The binder, an antibody Fv, covered a largely helical surface of a HicA family addiction module toxin from Actinomycetota. Along that surface, a hydrophobic patch of valine and leucines lay beside a cluster of acidic side chains, with several arginines nearby.

Target sequence: MSPSHIPIASGPQVVTALKRVGFEHVRTKGDHAKLRRGERTVIVPLHKELKRGTTSSILKQAGLSADELRDLL

Starting design: VH: EVQLVQSGAEVKKPGASVKVSCKASGYDISTYFLHWVRQAPGQGLEWIGYIFLKMDVATYRRKFQGRVTMTADTSTSTVYMELSSLRSEDTAVYYCARREYGGGRYGFYYWGQGTLVTVSS VL: DVQVTQSPSSLSASVGDRVTITCRSSQSALNYNGKNSLSWYLHKPGKAPQLLIYEASNRASGVPDRFSGSGSGTDFTLTISSLQPEDFATYYCQQFRGIRVTFGQGTKVEIK

Predicted starting complex, target first:
Amino acid sequence: MSPSHIPIASGPQVVTALKRVGFEHVRTKGDHAKLRRGERTVIVPLHKELKRGTTSSILKQAGLSADELRDLL
Amino acid sequence: EVQLVQSGAEVKKPGASVKVSCKASGYDISTYFLHWVRQAPGQGLEWIGYIFLKMDVATYRRKFQGRVTMTADTSTSTVYMELSSLRSEDTAVYYCARREYGGGRYGFYYWGQGTLVTVSS
Amino acid sequence: DVQVTQSPSSLSASVGDRVTITCRSSQSALNYNGKNSLSWYLHKPGKAPQLLIYEASNRASGVPDRFSGSGSGTDFTLTISSLQPEDFATYYCQQFRGIRVTFGQGTKVEIK
């Protein structure tokens, strides 16, 4: 059974979650943080609340499921 | 069907190490967080930490930092927990448990049968 | 660190009794999605723990209707509406904060 529910979180909360699984914060350019782990690069807008589509895109870039991100937040 | 089968009981002396195995079947061990929990005699359940192979990460409760290491062998679908510098208070039943996300099983639904580790002089 | 305290530590009851166990956490179990990451387990000696309730109030697969959970934030309750012979066991609440796990100290339910 897939839960399909994208967690609601801020950009900084997502950055913290990604660091917990080994992503490194490379730099911040404007309101966007760039993180990298191996071949994966993830761009996280540093908004108070990310739109569902933005979080979904981040999950795809990171190779994480919605449930996995929820546990990391 | 998901099953977690653990290695047999161990008797160790203080200062030694123990390596407990948890062999998984019915799923790919690289796709779920696998946690370790123990229960000492007369005590409650105590969380030790987890391993998540998808991202090559393991995290341990602070009291176990430096003494516990979790590893895996994907070719045998087996996760290992090694606890070093054993003390008498490490005597416990050690369980592996899979982190669940849905299907009426959100939490820890699948558990290994437990492995008794006895630390005595 | 999160501290999770159960009450009572033990109780004696008869088959058919209504049993209530409470769980209090030093930190809210409410997550970003408005769900409480608080679970209840049944544990008997020589057996693995059995998941009863997840997200404060949802019964796990295969768990009888006599088990129910309630509460939010820091205070939670497990209720057994009519105790059965197989329900004499130790009960644990358990909180997730992210992936980190804290168990309550346990409540032993004994036959009167």
């Amino acid at each position: 059974m897939s839960p399909s529910h994208i967690p609601i979180a801020s950009g900084p909360q997502v950055v913290t979650a990604l660091k917990r699984v080994g992503f490194e914060h490379v730099r911040t350019k404007g309101d966007h943080a760039k993180l990298r782990r191996g071949e994966r690069t993830v761009i996280v807008p540093l908004h108070k609340e990310l739109k569902r589509g933005t979080t979904s895109s981040i999950l795809k870039q990171a190779g994480l499921s919605a449930d996995e991100l929820r546990d990391l937040l | 069907e998901v099953q977690l089968v653990q290695s047999g009981a161990e008797v160790k002396k203080p200062g030694a190490s123990v390596k407990v195995s948890c062999k998984a079947s019915g799923y790919d061990i690289s796709t779920y967080f696998l946690h370790w929990v123990r229960q000492a005699p007369g005590q409650g359940l105590e969380w030790i930490g987890y391993i998540f192979l998808k991202m090559d990460v393991a995290t341990y409760r602070r009291k176990f930092q430096g003494r516990v290491t979790m590893t895996a062998d994907t070719s045998t679908s087996t996760v290992y927990m090694e606890l070093s510098s054993l003390r008498s208070e490490d005597t416990a039943v050690y369980y592996c448990a899979r982190r669940e996300y849905g299907g009426g099983r959100y939490g820890f639904y699948y558990w290994g049968q437990g492995t008794l580790v006895t630390v005595s002089s | 660190d999160v501290q999770v305290t159960q009450s009572p530590s033990s109780l004696s009851a008869s088959v058919g009794d209504r049993v209530t166990i409470t769980c209090r956490s030093s930190q809210s179990a409410l997550n970003y999605n408005g769900k409480n990451s608080l679970s209840w387990y049944l544990h008997k000696p020589g057996k693995a723990p059995q998941l009863l309730i997840y997200e404060a109030s949802n019964r796990a697969s295969g768990v009888p209707d006599r088990f129910s959970g309630s509460g939010s934030g820091t205070d939670f309750t497990l209720t057994i509406s009519s105790l059965q012979p197989e329900d004499f066991a130790t009960y644990y609440c358990q909180q997730f904060r992210g992936i980190r796990v804290t168990f309550g100290q346990g409540t032993k339910v004994e036959i009167k």

All structures and binding effects described here were inferred by computation, and none was observed in an experiment. Binder residues carry the prefix VH or VL, and unprefixed residues belong to the target. Numbering runs sequentially along each chain and follows no antibody scheme.

At the start, CDR-H2 lay against target V21, R37, L64 and E68, while CDR-H1 touched E68 and L72. CDR-H3 and CDR-L3 met at D71, and CDR-L1 reached P7, I8, Q13 and L73. Each trial was compared with the parent sequence, meaning the best design up to that point.

## Trial 1: VH Y101F

VH Y101F removed the hydroxyl from a CDR-H3 tyrosine that rested against target D67 and D71 and hydrogen-bonded to D71. With this swap, the design ended up a weaker predicted binder, and the parent sequence stood. The variant could not be placed reliably on the target. Phenylalanine keeps the ring but cannot donate a hydrogen bond to a carboxylate, which may explain the loss.

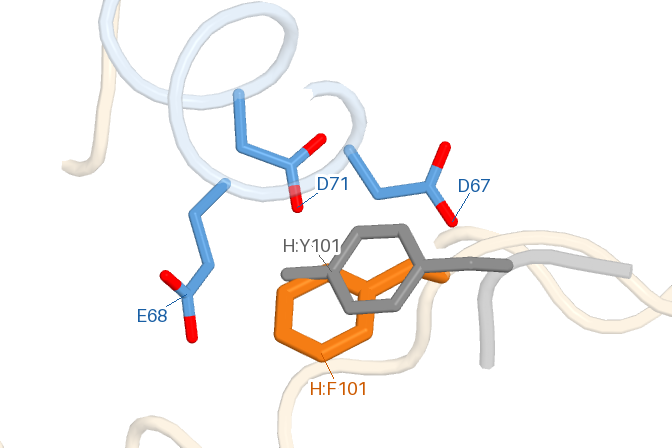
VH Y101F beside target D67, E68 and D71, with the old side chain in gray, the new one in orange and target residues in blue. Dashes in these pictures mark polar contacts in a single prediction; the text counts only contacts that most of the models share.

## Trial 2: VH V57T

VH V57T altered a CDR-H2 valine that sat against target V21. The mutation was likely a setback for binding and was dropped. No dependable model of the complex emerged. Threonine has nearly the shape of valine but replaces a methyl with a hydroxyl, probably a poorer neighbor for the nonpolar V21.

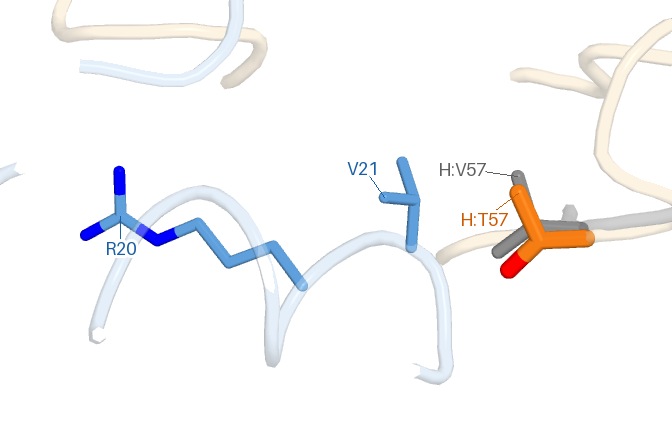
VH V57T with target R20 and V21.

## Trial 3: VH M55F

VH M55F replaced a CDR-H2 methionine that nestled among target V21, R37 and L64, its backbone hydrogen-bonded to R37. The prediction: a better binder, which became the parent sequence. Phenylalanine touched the same three residues, although this model lacked the backbone bond and the packing of VH K54 against E68. A broad, rigid ring plausibly covered the hydrophobic patch better than a flexible chain.

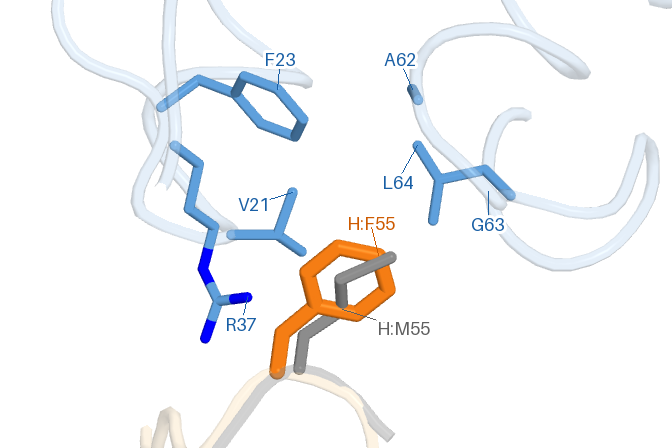
VH M55F among target V21, F23, R37, A62, G63 and L64.

## Trial 4: VL R97D

VL R97D reversed the charge of a CDR-L3 arginine that had no consistent contact with the target. The variant's predicted grip loosened sharply, and the arginine stayed. Its binding position was too uncertain to yield contacts. Since charges act at a distance, an added carboxylate may have been unfavorable opposite target D67, E68 and D71.

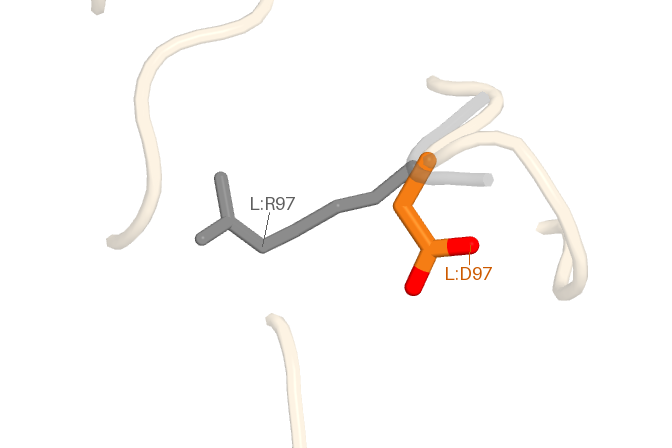
VL R97D laid onto the earlier design's pose, with no target residue near enough to draw.

## Trial 5: VH S30T + VL I99V

VH S30T + VL I99V changed a CDR-H1 serine with no lasting target contact and a CDR-L3 isoleucine that touched target L72 and shared a backbone hydrogen bond with D71. The pair was predicted to be an improvement, and both mutations were carried forward. The valine kept both interactions, while the threonine found no partner. Elsewhere, VH K54 regained its packing against E68 as VH F33 lost its own. Neither mutation was tried alone, so neither could claim the gain.

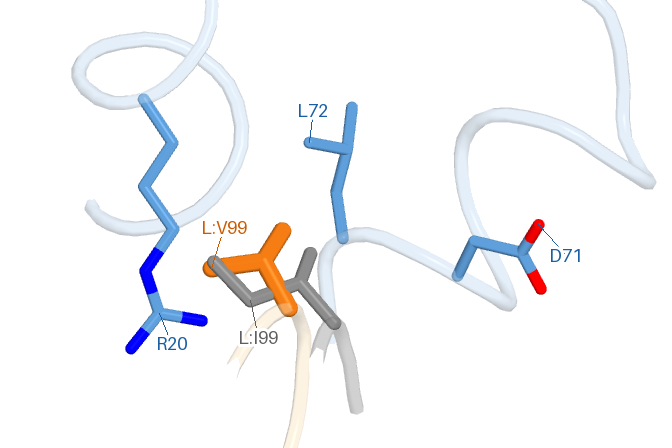
VL I99V with target R20, D71 and L72.

## Trial 6: VL R97D

VL R97D now replaced an arginine that grazed target L73. With aspartate swapped in, the design ended up a far weaker binder by computation and was discarded. The aspartate made no stable contact. Backbone hydrogen bonds from VL G98 to L73 and VL V99 to D71 disappeared, and VL Y32 traded a bond to the K48 backbone for packing against L73. The arginine may have helped position CDR-L3.

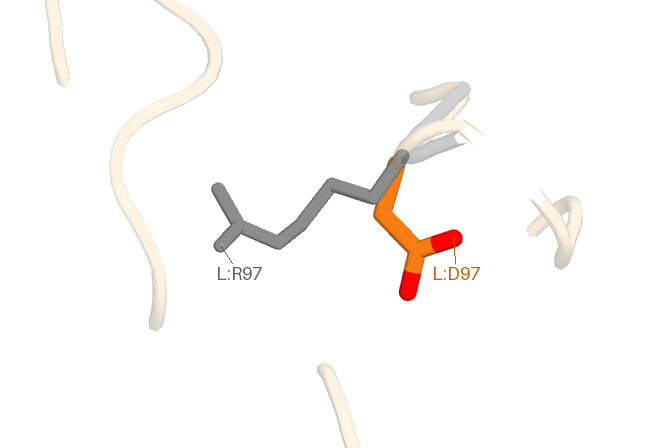
VL R97D, with no target residue within drawing distance.

## Trial 7: VH F55E + VH V57Y

VH F55E + VH V57Y changed two residues lying against target V21. The phenylalanine also touched R37 and L64 and, in the parent's model, made a backbone hydrogen bond to R37. The pair was likely a major setback, and neither mutation was kept. No trustworthy pose was found. Burying glutamate against a hydrophobic patch would be costly, and tyrosine may have been too bulky, but these effects could not be separated.

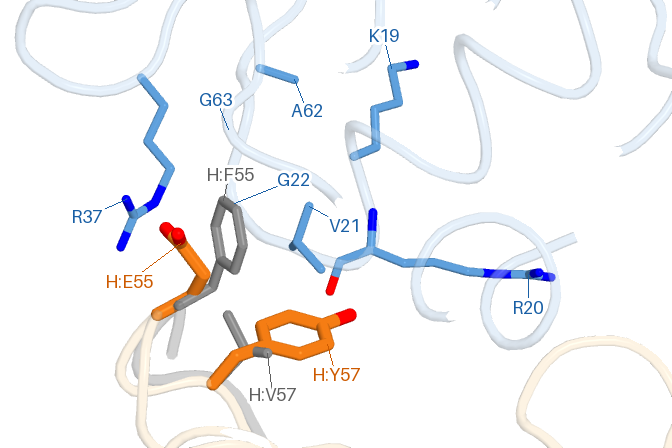
VH F55E + VH V57Y laid onto the earlier design's pose, with target K19, R20, V21, G22, R37, A62 and G63.

## Trial 8: VH D56P

VH D56P replaced a CDR-H2 aspartate that only brushed target R37. The computed result: a much worse binder, leaving the parent sequence unchanged. Proline brushed R37 too, and VL Y32 gained contact with Q13, so the contacts did not explain the loss. Proline restricts the backbone and lacks an amide hydrogen, which could have strained the loop between VH F55 and VH V57.

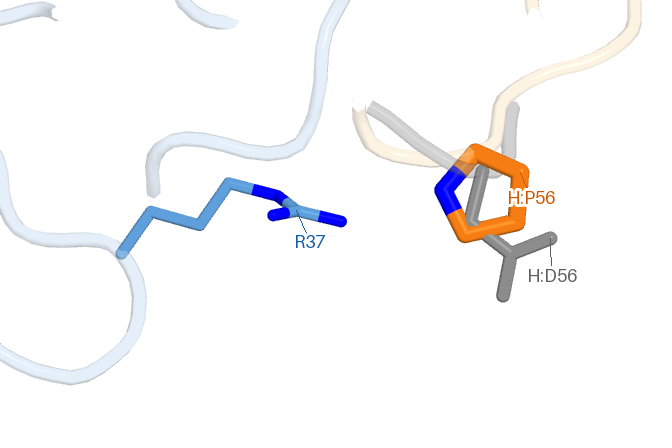
VH D56P beside target R37.

## Trial 9: VH E100R

VH E100R reversed the charge of a CDR-H3 glutamate with no regular target partner. The modelled grip tightened, and the mutation joined the parent sequence. The arginine had no regular partner either, but the interface shifted. VH F33 reached V21, VH F52 reached L64, and VH Y50 hydrogen-bonded to the R20 backbone. Meanwhile, VH F55 lost its bond to R37, and VH R99 and VH Y101 lost their packing against D71 and D67, respectively. A better charge match with the acidic cluster was a plausible cause of the gain.

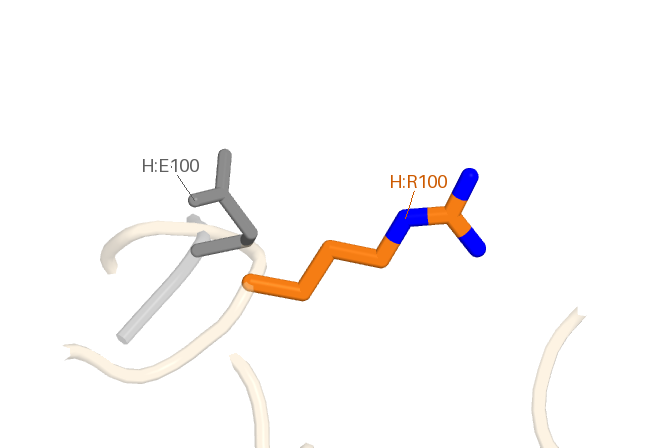
VH E100R, with no target residue close enough to show.

## Trial 10: VL R97D

VL R97D this time removed an arginine in slight contact with target R20. It was predicted to be a severe setback and was not retained. The aspartate held no steady contact. Hydrogen bonds from VH Y50 to R20 and VH G103 to D67 were lost, as was VL V99's packing against D71. VH F33 touched E68 and VH G104 bonded to the R70 backbone, but VH R105 came near that residue's like charge. The mutation's effects apparently spread across both chains.

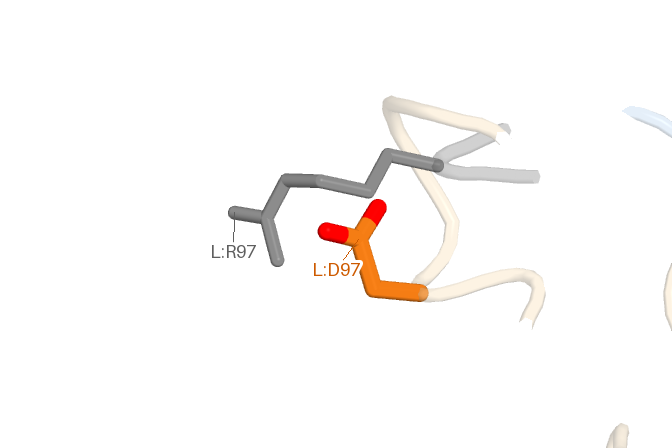
VL R97D, with no target residue near enough to appear.

## Trial 11: VH F52A + VH R99H

VH F52A + VH R99H removed a CDR-H2 ring spanning target V21, L64 and E68, along with a CDR-H3 arginine that skimmed D71. The prediction: a far worse binder, so both mutations were dropped. The complex could not be modelled with confidence. Alanine would leave much of the hydrophobic patch uncovered, though losing the arginine's charge near D71 could also have mattered.

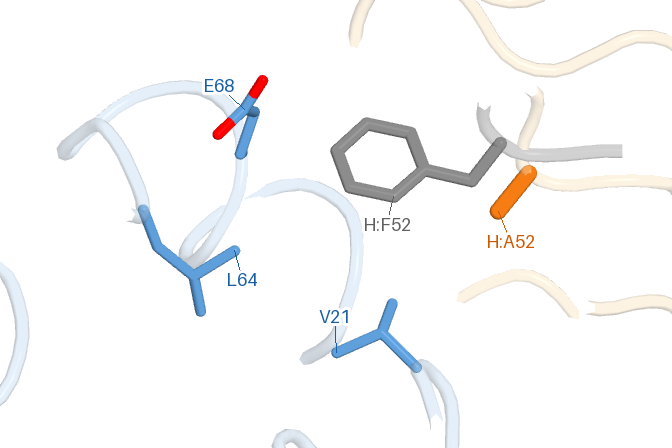
VH F52A with target V21, L64 and E68.

## Trial 12: VH T31F

VH T31F enlarged a CDR-H1 threonine that lightly touched target E68. The variant's computed grip loosened, and threonine remained. Phenylalanine still made only marginal contact with E68. VH F55 recovered its backbone bond to R37, but VH F33 lost V21 and VH F52 lost L64. The extra bulk seemed to disturb existing packing without supplying its own.

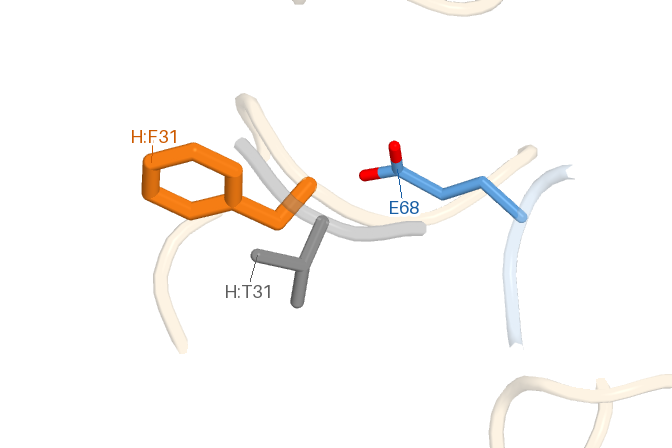
VH T31F beside target E68.

## Trial 13: VL R100L

VL R100L replaced a CDR-L3 arginine that made no persistent target contact. With leucine swapped in, the design ended up a stronger predicted binder and became the parent sequence. Leucine just reached target R20, and VL R97 now lay near that same positive side chain. Removing one of the loop's two arginines may have eased repulsion from R20, suggesting that the placement of a charge mattered as well as its sign.

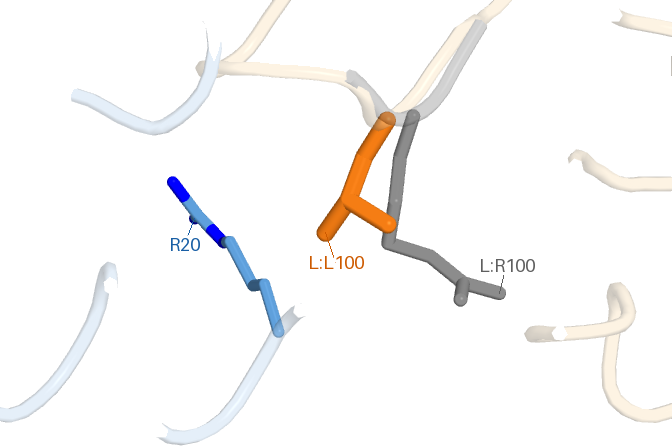
VL R100L beside target R20.

## Trial 14: VH G102W + VH G103S

VH G102W + VH G103S replaced two CDR-H3 glycines. The first grazed target D67 and D71, while the second hydrogen-bonded through its backbone to both. The pair was likely a setback and was left out. Neither new residue engaged the target consistently. VH Y101 regained D67, but VH G104 lost its bond to D71 and VL V99 lost contact with R20. Glycine permits backbone angles that other residues resist, so either mutation could have hindered the loop's close approach.

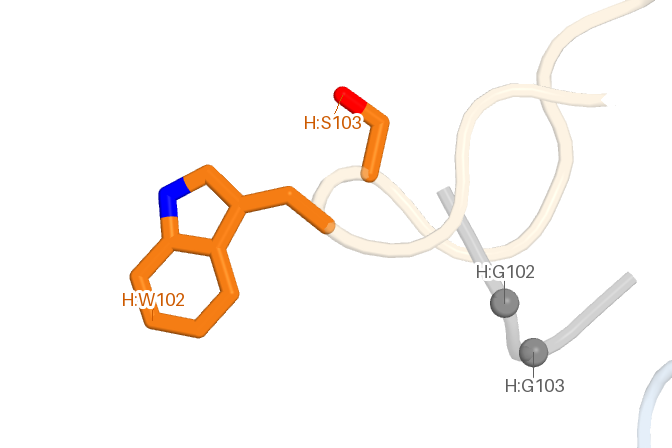
VH G102W + VH G103S, with the old binder laid onto the new pose and no target residue close enough to draw.

## Trial 15: VL R97D

VL R97D now replaced an arginine lying near the like charge of target R20. The predicted grip loosened greatly, and the parent sequence stood. Aspartate formed no salt bridge with R20, nor any other stable contact. VH Y50, VH G103 and VH G104 lost hydrogen bonds to R20, D67 and D71, respectively, while VH G104 bonded to R70 and VL F96 touched D71. Aspartate had fared badly whatever the arginine touched, pointing to an indirect effect on loop shape or longer-range electrostatics.

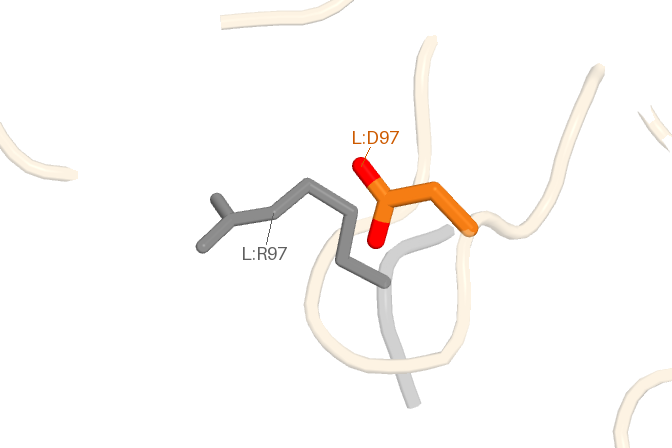
VL R97D, with no target residue in drawing range.

## What the predictions favored

The best design came from trial 13 and carried VH S30T + VH M55F + VH E100R + VL I99V + VL R100L. It was predicted to bind far better than the starting design, with a confidently modelled interface.

Final design: VH: EVQLVQSGAEVKKPGASVKVSCKASGYDITTYFLHWVRQAPGQGLEWIGYIFLKFDVATYRRKFQGRVTMTADTSTSTVYMELSSLRSEDTAVYYCARRRYGGGRYGFYYWGQGTLVTVSS VL: DVQVTQSPSSLSASVGDRVTITCRSSQSALNYNGKNSLSWYLHKPGKAPQLLIYEASNRASGVPDRFSGSGSGTDFTLTISSLQPEDFATYYCQQFRGVLVTFGQGTKVEIK

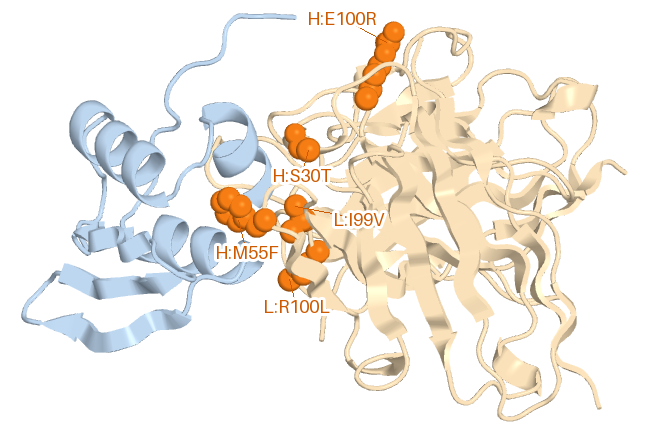
The final complex, with the target in pale blue, the binder in pale orange and side chains that differ from the start as orange spheres.

The predictions favored nonpolar cover for target V21, L64 and L72, supplied by aromatic rings at VH F33, VH F52 and VH F55 and compact side chains at VH V57 and VL V99. At the margins, VH Y50 bonded to the R20 backbone and VL Y32 lay against P7 and L73.

The acidic cluster was best served by positive charges and hydrogen-bond donors. VH K54 formed a salt bridge with E68, the VH G103 backbone bonded to D67 and D71, and VH G104 also bonded to D71. Tyrosine was preferred to phenylalanine at VH 101 in the starting design. Among positions with little direct contact, the models favored arginine at VH 100 and VL 97, but leucine at VL 100, near target R20.

The predictions argued most consistently against aspartate at VL 97. They also disfavored polar or truncated side chains over the hydrophobic patch, proline at VH 56, a bulky ring at VH 31, and replacing VH G102 and VH G103 together.